Editing a nanobody against a bacterial PIN domain protein

The target was a bacterial protein that contains a PIN domain and is predicted to bind nucleic acids. The site lay mostly on helices, where a patch of aromatic and aliphatic side chains was accompanied by a basic stretch and an acidic one.

Target sequence: MSGNPGRCFLDTNIWLYAFITGQDPRKTREAKHLLATAREIVLSTQVINEMCVNLLRKAIFTEREIRELIEDLYDAYLVVELDRAIHLKASELRERAQFSFWDSTIVANALLSGAPILYSEDMQDGYVVEGKTTIVNPFK

Starting nanobody sequence: QLQLVESGGGLVQAGGSLRLSCTASGSTYLMGWFRQGPGKEREFVAVIDVETGDTYYVDSVKGRFTISRDNAKNTLYLQMNSLKSEDTAVYYCAATTPSRRVKRYWGKGTRVTVSS

This is the structural model for those sequences.
């Protein structure tokens, strides 16, 4: 691990497996383990938005519970924003690699946050972004 | 506002055993133990998923510590066997709730001292 060795960025599905139990017990277990043991967790405002959409759509959370979740995430973790530098980096990443539009912004946020690991189910497991951030599927 | 009350800390000789308890004032989602040794950062020790009973441990305590929960008493336990001087720390009970799954509530801690 390089940079901040305890830092990892968690993509949206990791959070959803932890909160939405019963769909895939093994993945829920792995997601909860990661949340319980990781030293420093990073997520982006995009991940927060995607979590909120899913939790509301599945009627798991009320809007009051969503506001509480948002406050708790900001208090507990490093939340990074989607700003100009992220947009430009994401474009460069899409030019060089086969990232979807929204995946590239997640990857850019993870990379520029200095996280050596991006945990994601839906991206290429083992891919090393600019020699700095490794994409890891924690469910393999 | 979830309240967590630890007990069971004390002085014990290396190789000995100790059982920590933590009683929660309300419903919990994940419950676990962290510890902070002299001059060290707080570290994860063990966690139990209240709904499923699944447990997870830091490698240094596997095989020596057992986390468990008595649902009827809303009480979390940590059975610590084969204690080593390196286990000396303040042990904190920690929990999340079903409605606040990210927010960690902390107990005040209970001190464990392992003498050689």
């Amino acid at each position: 691990m390089s940079g901040n060795p305890g830092r990892c960025f968690l993509d949206t599905n990791i959070w959803l497996y932890a909160f939405i139990t019963g769909q895939d017990p093994r993945k829920t277990r792995e997601a909860k383990h990661l949340l319980a043991t990781a030293r420093e967790i990073v997520l982006s405002t995009q991940v927060i938005n995607e979590m909120c959409v899913n939790l509301l759509r599945k009627a798991i959370f009320t809007e009051r519970e969503i506001r509480e979740l948002i406050e708790d995430l900001y208090d507990a973790y490093l939340v990074v924003e989607l700003d100009r530098a992220i947009h430009l980096k994401a474009s460069e990443l899409r030019e060089r690699a086969q990232f979807s539009f929204w995946d590239s912004t997640i990857v850019a946020n993870a990379l520029l946050s200095g996280a050596p690991i991006l945990y994601s189910e839906d991206m290429q497991d083992g891919y090393v972004v600019e020699g700095k951030t490794t994409i890891v599927n924690p469910f393999k | 506002q979830l309240q967590l009350v630890e007990s069971g800390g004390g002085l014990v000789q290396a190789g000995g055993s100790l059982r920590l308890s933590c009683t929660a004032s309300g419903s919990t989602y994940l419950m676990g133990w962290f510890r902070q040794g002299p001059g060290k950062e707080r570290e994860f020790v063990a966690v139990i998923d209240v709904e499923t009973g699944d447990t997870y441990y830091v490698d240094s305590v596997k095989g020596r510590f057992t986390i468990s929960r008595d649902n009827a008493k809303n009480t979390l336990y940590l059975q610590m066997n084969s204690l080593k001087s390196e286990d000396t720390a303040v042990y904190y009970c920690a929990a999340t709730t079903p409605s606040r799954r990210v927010k960690r509530y902390w107990g005040k801690g209970t001190r464990v001292t392992v003498s050689s």

All structures and binding outcomes here were predicted by computer, not measured. Residues are numbered sequentially along each chain, without an antibody numbering scheme. In each round, a script edited the parent, meaning the best design so far.

At the start, the nanobody's Val102 sat against the target's Phe19, Asp72, Leu73 and Tyr77, while its Arg100 formed a salt bridge with that same aspartate. Along the basic stretch, the binder's Asp49, Asp54 and Glu41 paired with the target's Lys32, Arg29 and Arg39, respectively.

Round 1 tried Y29E+L30D+R100N and produced a large predicted loss. In the parent, Tyr29 hydrogen-bonded to the backbone of target Ala18 and lay against Lys32, which Leu30 grazed, while Arg100 engaged the acidic stretch. The variant could not be placed reliably on the target, so there were no new contacts to inspect, and no single edit could be blamed.

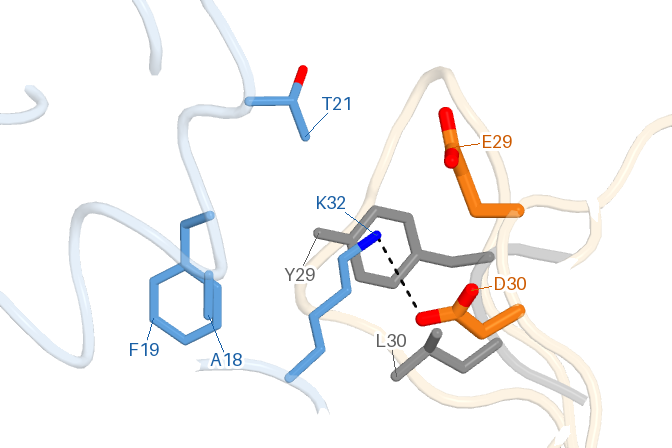
Y29E+L30D near target Ala18, Phe19, Thr21 and Lys32, with old side chains in gray, new ones in orange and target residues in blue. Only one of the repeated predictions is pictured each time, with dashes for its possible hydrogen bonds; the description keeps to bonds found in a majority of the models.

Round 2, Y29I+R101M+V102Y, also gave a large predicted loss. It replaced Tyr29 and both Arg101 and Val102, which rested on target Phe19. No dependable binding arrangement emerged. Lost hydrogen bonds or the bulk of the new tyrosine might have mattered, but these could not be separated.

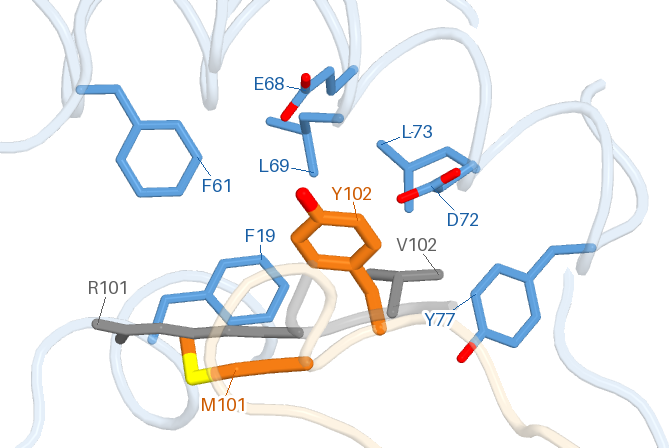
V102Y and R101M with target residues including Phe19, Asp72, Leu73 and Tyr77.

In round 3, P98R left predicted binding about the same. Pro98 had made no lasting contact, and arginine only brushed target Glu65. The binder's Arg100 meanwhile traded its salt bridge to target Asp72 for contacts with Ile60 and Phe61, apparently an even exchange. The edit was not kept.

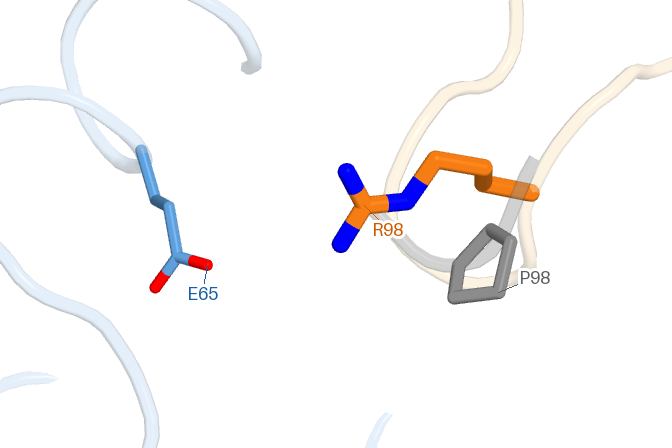
P98R beside target Glu65.

Round 4 tested R100Y, and the predicted loss was large. Arginine had lain along target Glu68 and paired with Asp72, whereas the tyrosine variant found no reliable placement. A flexible, positive side chain probably suited this acidic surface better than a neutral ring. The salt bridge alone seemed an incomplete explanation, since round 3 had given it up without harm.

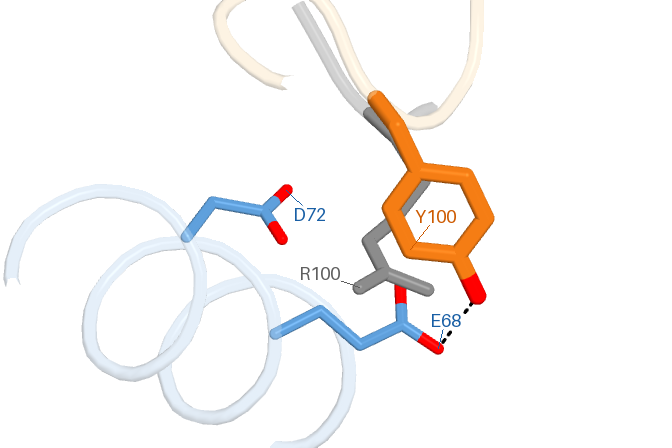
R100Y with target Glu68 and Asp72.

K103R+R104Y, in round 5, made no appreciable difference to the prediction. Arg103 leaned on target Asp72 as lysine had, preserving the positive charge. Tyr104 lost the arginine's hydrogen bond to the backbone of target Leu35, suggesting that this bond was dispensable. The starting design remained the parent.

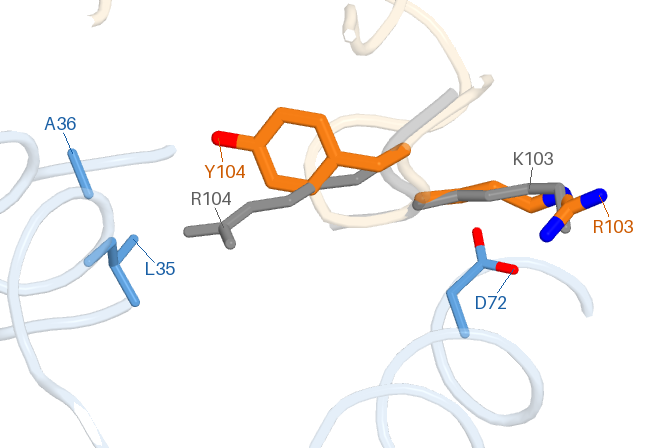
K103R+R104Y with target Leu35, Ala36 and Asp72.

Round 6 introduced R101P and brought a predicted gain. Arginine had both touched target Phe19 and hydrogen-bonded to its backbone, and proline kept only the packing. Proline's nonpolar ring suits an aromatic neighbor and restricts the backbone, so it may have held the loop in a useful shape. This design became the parent.

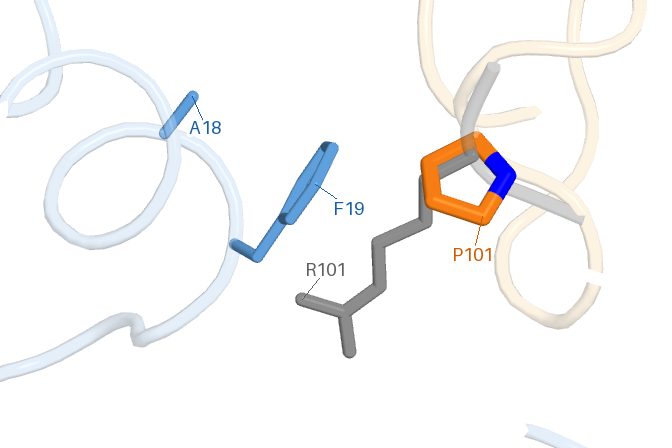
R101P beside target Ala18 and Phe19.

Round 7 added Y29D+S99R for another predicted gain. Asp29 replaced the tyrosine's hydrogen bond and packing with a salt bridge to target Lys32. Where Ser99 had only skimmed target Glu68, arginine paired with Glu65 and hydrogen-bonded to the backbone of Ile60. The binder's Pro101 also reached target Phe61. Each edit supplied a charge opposite to its surroundings, so either or both may have helped. Both were carried forward.

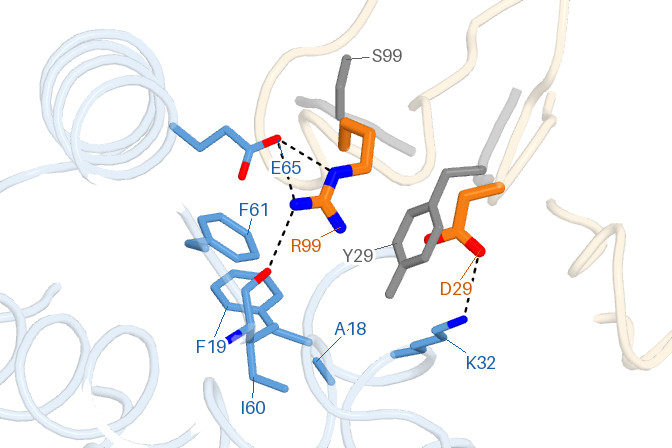
Y29D+S99R with target residues including Lys32, Ile60, Phe61 and Glu65.

In round 8, D29Y+R99A led to a predicted loss. Tyr29 returned to its old contacts with target Ala18 and Lys32, and Ala99 scarcely reached target Glu68. Both recently acquired salt bridges disappeared, supporting the value of charge matching without showing which position mattered more.

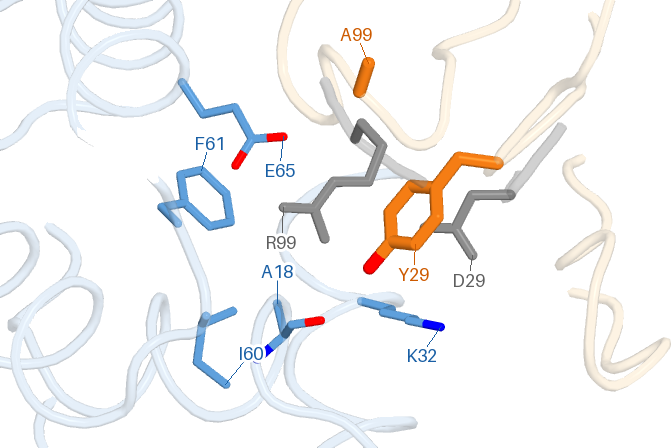
D29Y+R99A with target Ala18, Lys32, Ile60, Phe61 and Glu65.

Round 9, L30M+V102A, came out level with the parent. Methionine settled against target Lys32, which leucine had hardly touched, while Ala102 lost target Tyr77 but kept valine's other partners. Elsewhere, the binder's Arg99 gained a salt bridge to target Glu68, and hydrogen bonds to the target backbone at Arg29 and Ile60 vanished. The changes may have balanced, and the parent stayed.

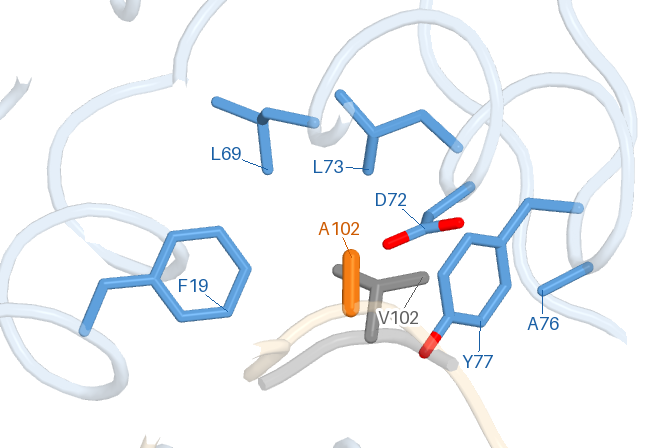
V102A among target Phe19, Leu69, Asp72, Leu73, Ala76 and Tyr77.

V102M gave a predicted loss in round 10. The longer side chain reached target Trp15 but left Asp72, and the binder's Pro101 came away from target Phe61. The binder's Arg99 switched from target Glu65 to Glu68 and approached the like-charged Arg64. Accommodating methionine may therefore have disturbed the rest of the loop.

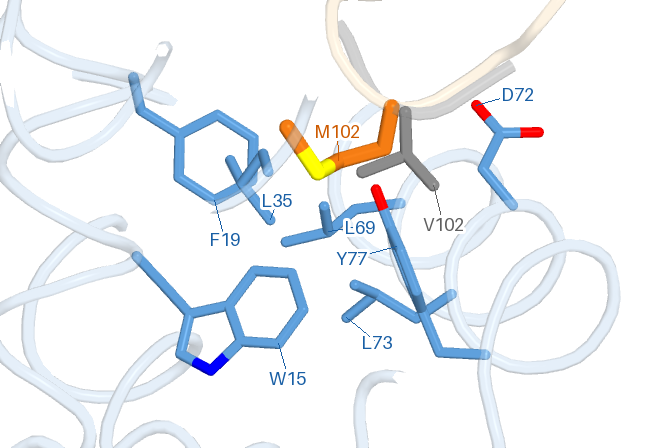
V102M with target residues including Trp15, Phe19, Leu73 and Tyr77.

Round 11 tested V102A alone, with essentially no predicted change. Alanine again touched target Phe19, Asp72 and Leu73 while falling short of Tyr77. The edit was not adopted, but it suggested that this hydrophobic patch tolerated a shorter side chain more readily than a longer one.

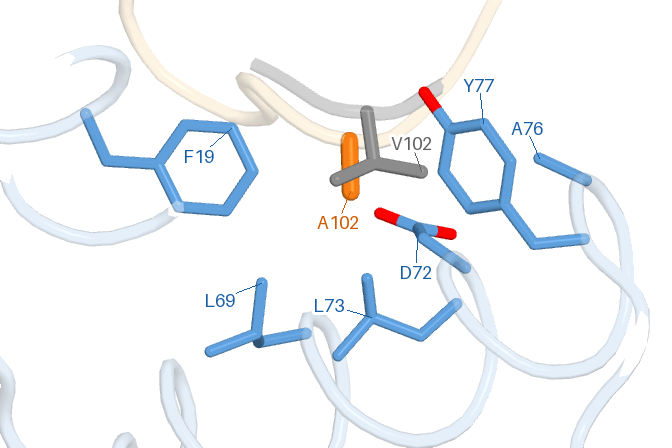
V102A with target residues including Phe19, Asp72, Leu73 and Tyr77.

Round 12 combined R99Y+P101V+V102W and suffered a large predicted loss. Tyr99 had none of arginine's hold on target Ile60 and Glu65, and Val101 left target Phe61 for Ala18 and Lys32 while staying on Phe19. Trp102 made new hydrogen bonds with target Asp72 and Tyr77, but the nanobody shifted and its Asp49 parted from target Lys32. Added bulk and a looser loop were both plausible causes.

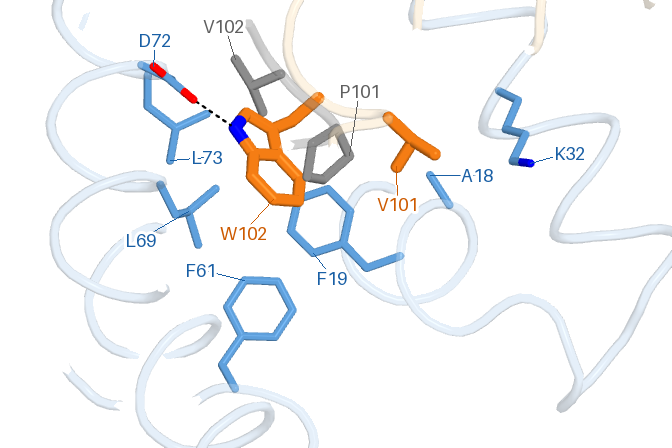
V102W and P101V with target residues including Phe19, Lys32, Phe61 and Asp72.

In round 13, L30D caused a large predicted loss. Aspartate turned leucine's glancing contact with target Lys32 into a salt bridge, so the contacts did not explain the result. Perhaps another negative charge was unwelcome where the binder's Asp29 and Asp49 already served that lysine, or perhaps a nonpolar residue was needed to support the nanobody's own loop.

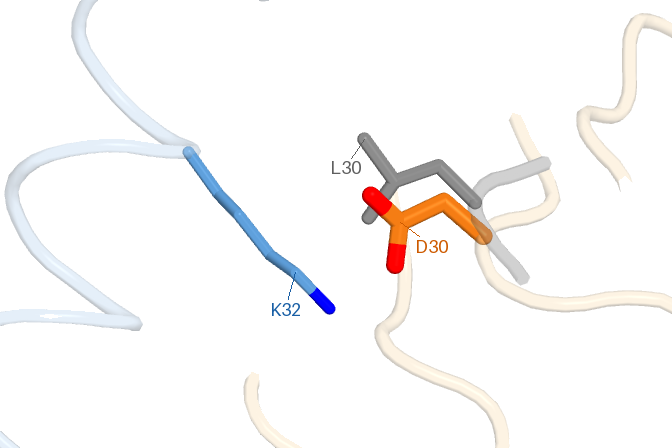
L30D beside target Lys32.

Round 14 paired D54E+V102T, and the result was a predicted loss. The longer acid at position 54 rested on target His33 instead of Arg29, while Thr102 exchanged target Asp72 for Trp15. The nanobody moved, breaking the salt bridge from its Asp49 to target Lys32. Either the acid's extra reach or a hydroxyl in nonpolar surroundings could have been responsible.

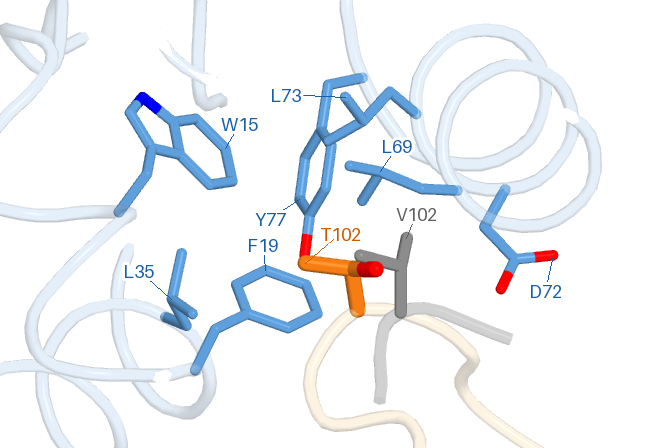
V102T with target residues including Trp15, Phe19, Leu73 and Tyr77.

V102W on its own, in round 15, produced a predicted loss. Tryptophan reached beyond valine's partners to target Trp15, Phe61 and Leu69, and formed hydrogen bonds with Asp72 and Tyr77. As in round 12, however, the nanobody was displaced, and its Asp49, Asp54 and Tyr56 lost contacts with target Lys32 or Arg29. The big ring seemed to gain local contacts at the expense of the wider fit.

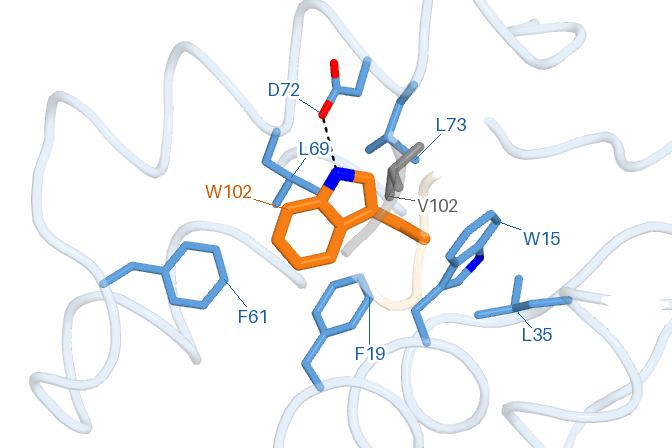
V102W with target residues including Trp15, Phe19, Phe61, Leu69 and Asp72.

Round 16 tried L30M+P98R+V102A and yielded a predicted gain. Met30 lay more fully against target Lys32 than leucine had, and Arg98 just brushed target Thr21, where proline had lacked a partner. Of valine's contacts, Ala102 retained target Asp72 and Leu73. The binder's Arg99 also paired with target Glu68, and its Lys103 met target Asp72.

Only P98R distinguished this design from the neutral round 9 variant, yet that edit had been neutral in the starting design. Its benefit apparently depended on the surrounding sequence, in a way its faint contact did not explain. All three edits entered the parent.

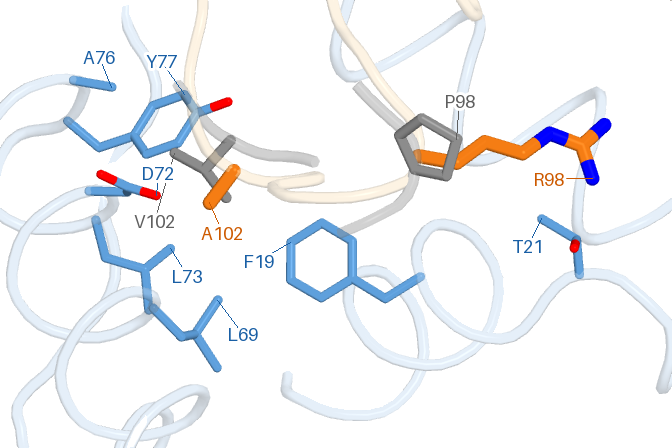
V102A and P98R with target residues including Phe19, Thr21, Asp72 and Leu73.

In round 17, R99Y+R104I left the prediction roughly unchanged. Tyr99 gave up the salt bridge to target Glu68, but also removed a positive charge from beside target Arg64. Ile104 swapped the hydrogen bond to target Leu35 for nonpolar contact with Ala76 and Tyr77. These trades may have cancelled out, and the parent was retained.

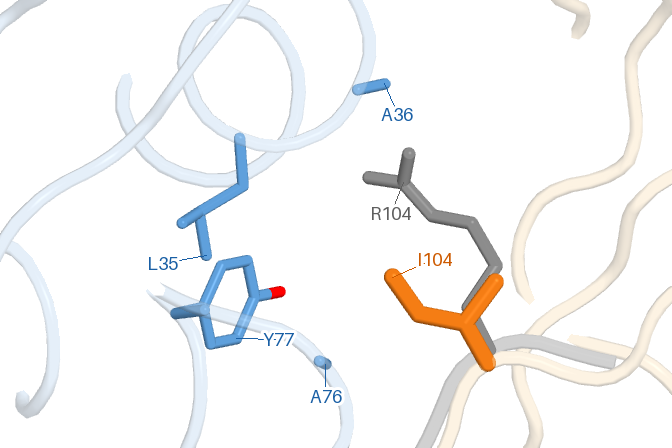
R104I with target Leu35, Ala36, Ala76 and Tyr77.

The best design overall came from round 16 and carried Y29D+L30M+P98R+S99R+R101P+V102A. It showed a large predicted gain over the start, with a confidently modelled interface.

Final sequence: QLQLVESGGGLVQAGGSLRLSCTASGSTDMMGWFRQGPGKEREFVAVIDVETGDTYYVDSVKGRFTISRDNAKNTLYLQMNSLKSEDTAVYYCAATTRRRPAKRYWGKGTRVTVSS

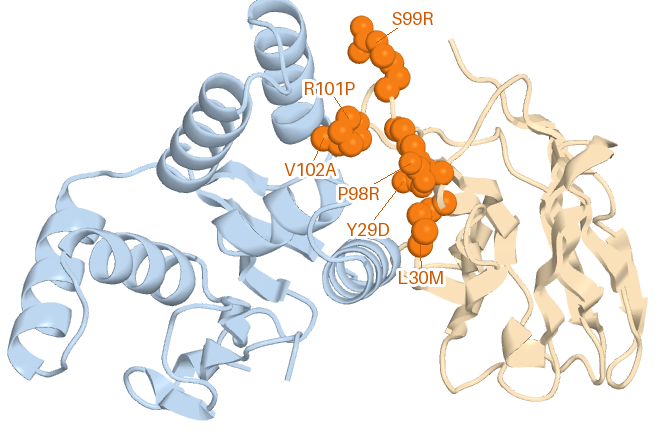
The final complex, with the target in pale blue, the nanobody in pale orange and side chains that differ from the start as orange spheres.

Against this target, the predictions favored compact, nonpolar side chains on the hydrophobic patch: proline at binder position 101 against target Phe19 and Phe61, and alanine or valine at 102 against target Asp72 and Leu73. Along the basic stretch they favored aspartates, with binder positions 29 and 49 facing target Lys32 and position 54 facing target Arg29, while position 30 did best as leucine or methionine. The binder's Phe44, Val47 and Tyr56 rested on target Thr37, Ala36 and His33, though they were never varied.

Toward the acidic stretch, the predictions favored a positively charged loop, most clearly arginine at binder position 100, with lysine or arginine at 103. Arginines at 98 and 99 featured in gains only alongside other edits, and position 104 appeared tolerant. The choices to avoid were aspartate at 30, tyrosine at 100, and long or bulky side chains at 102. A new salt bridge or extra packing was not enough by itself, and every variant that shifted the nanobody on the target came with a predicted loss.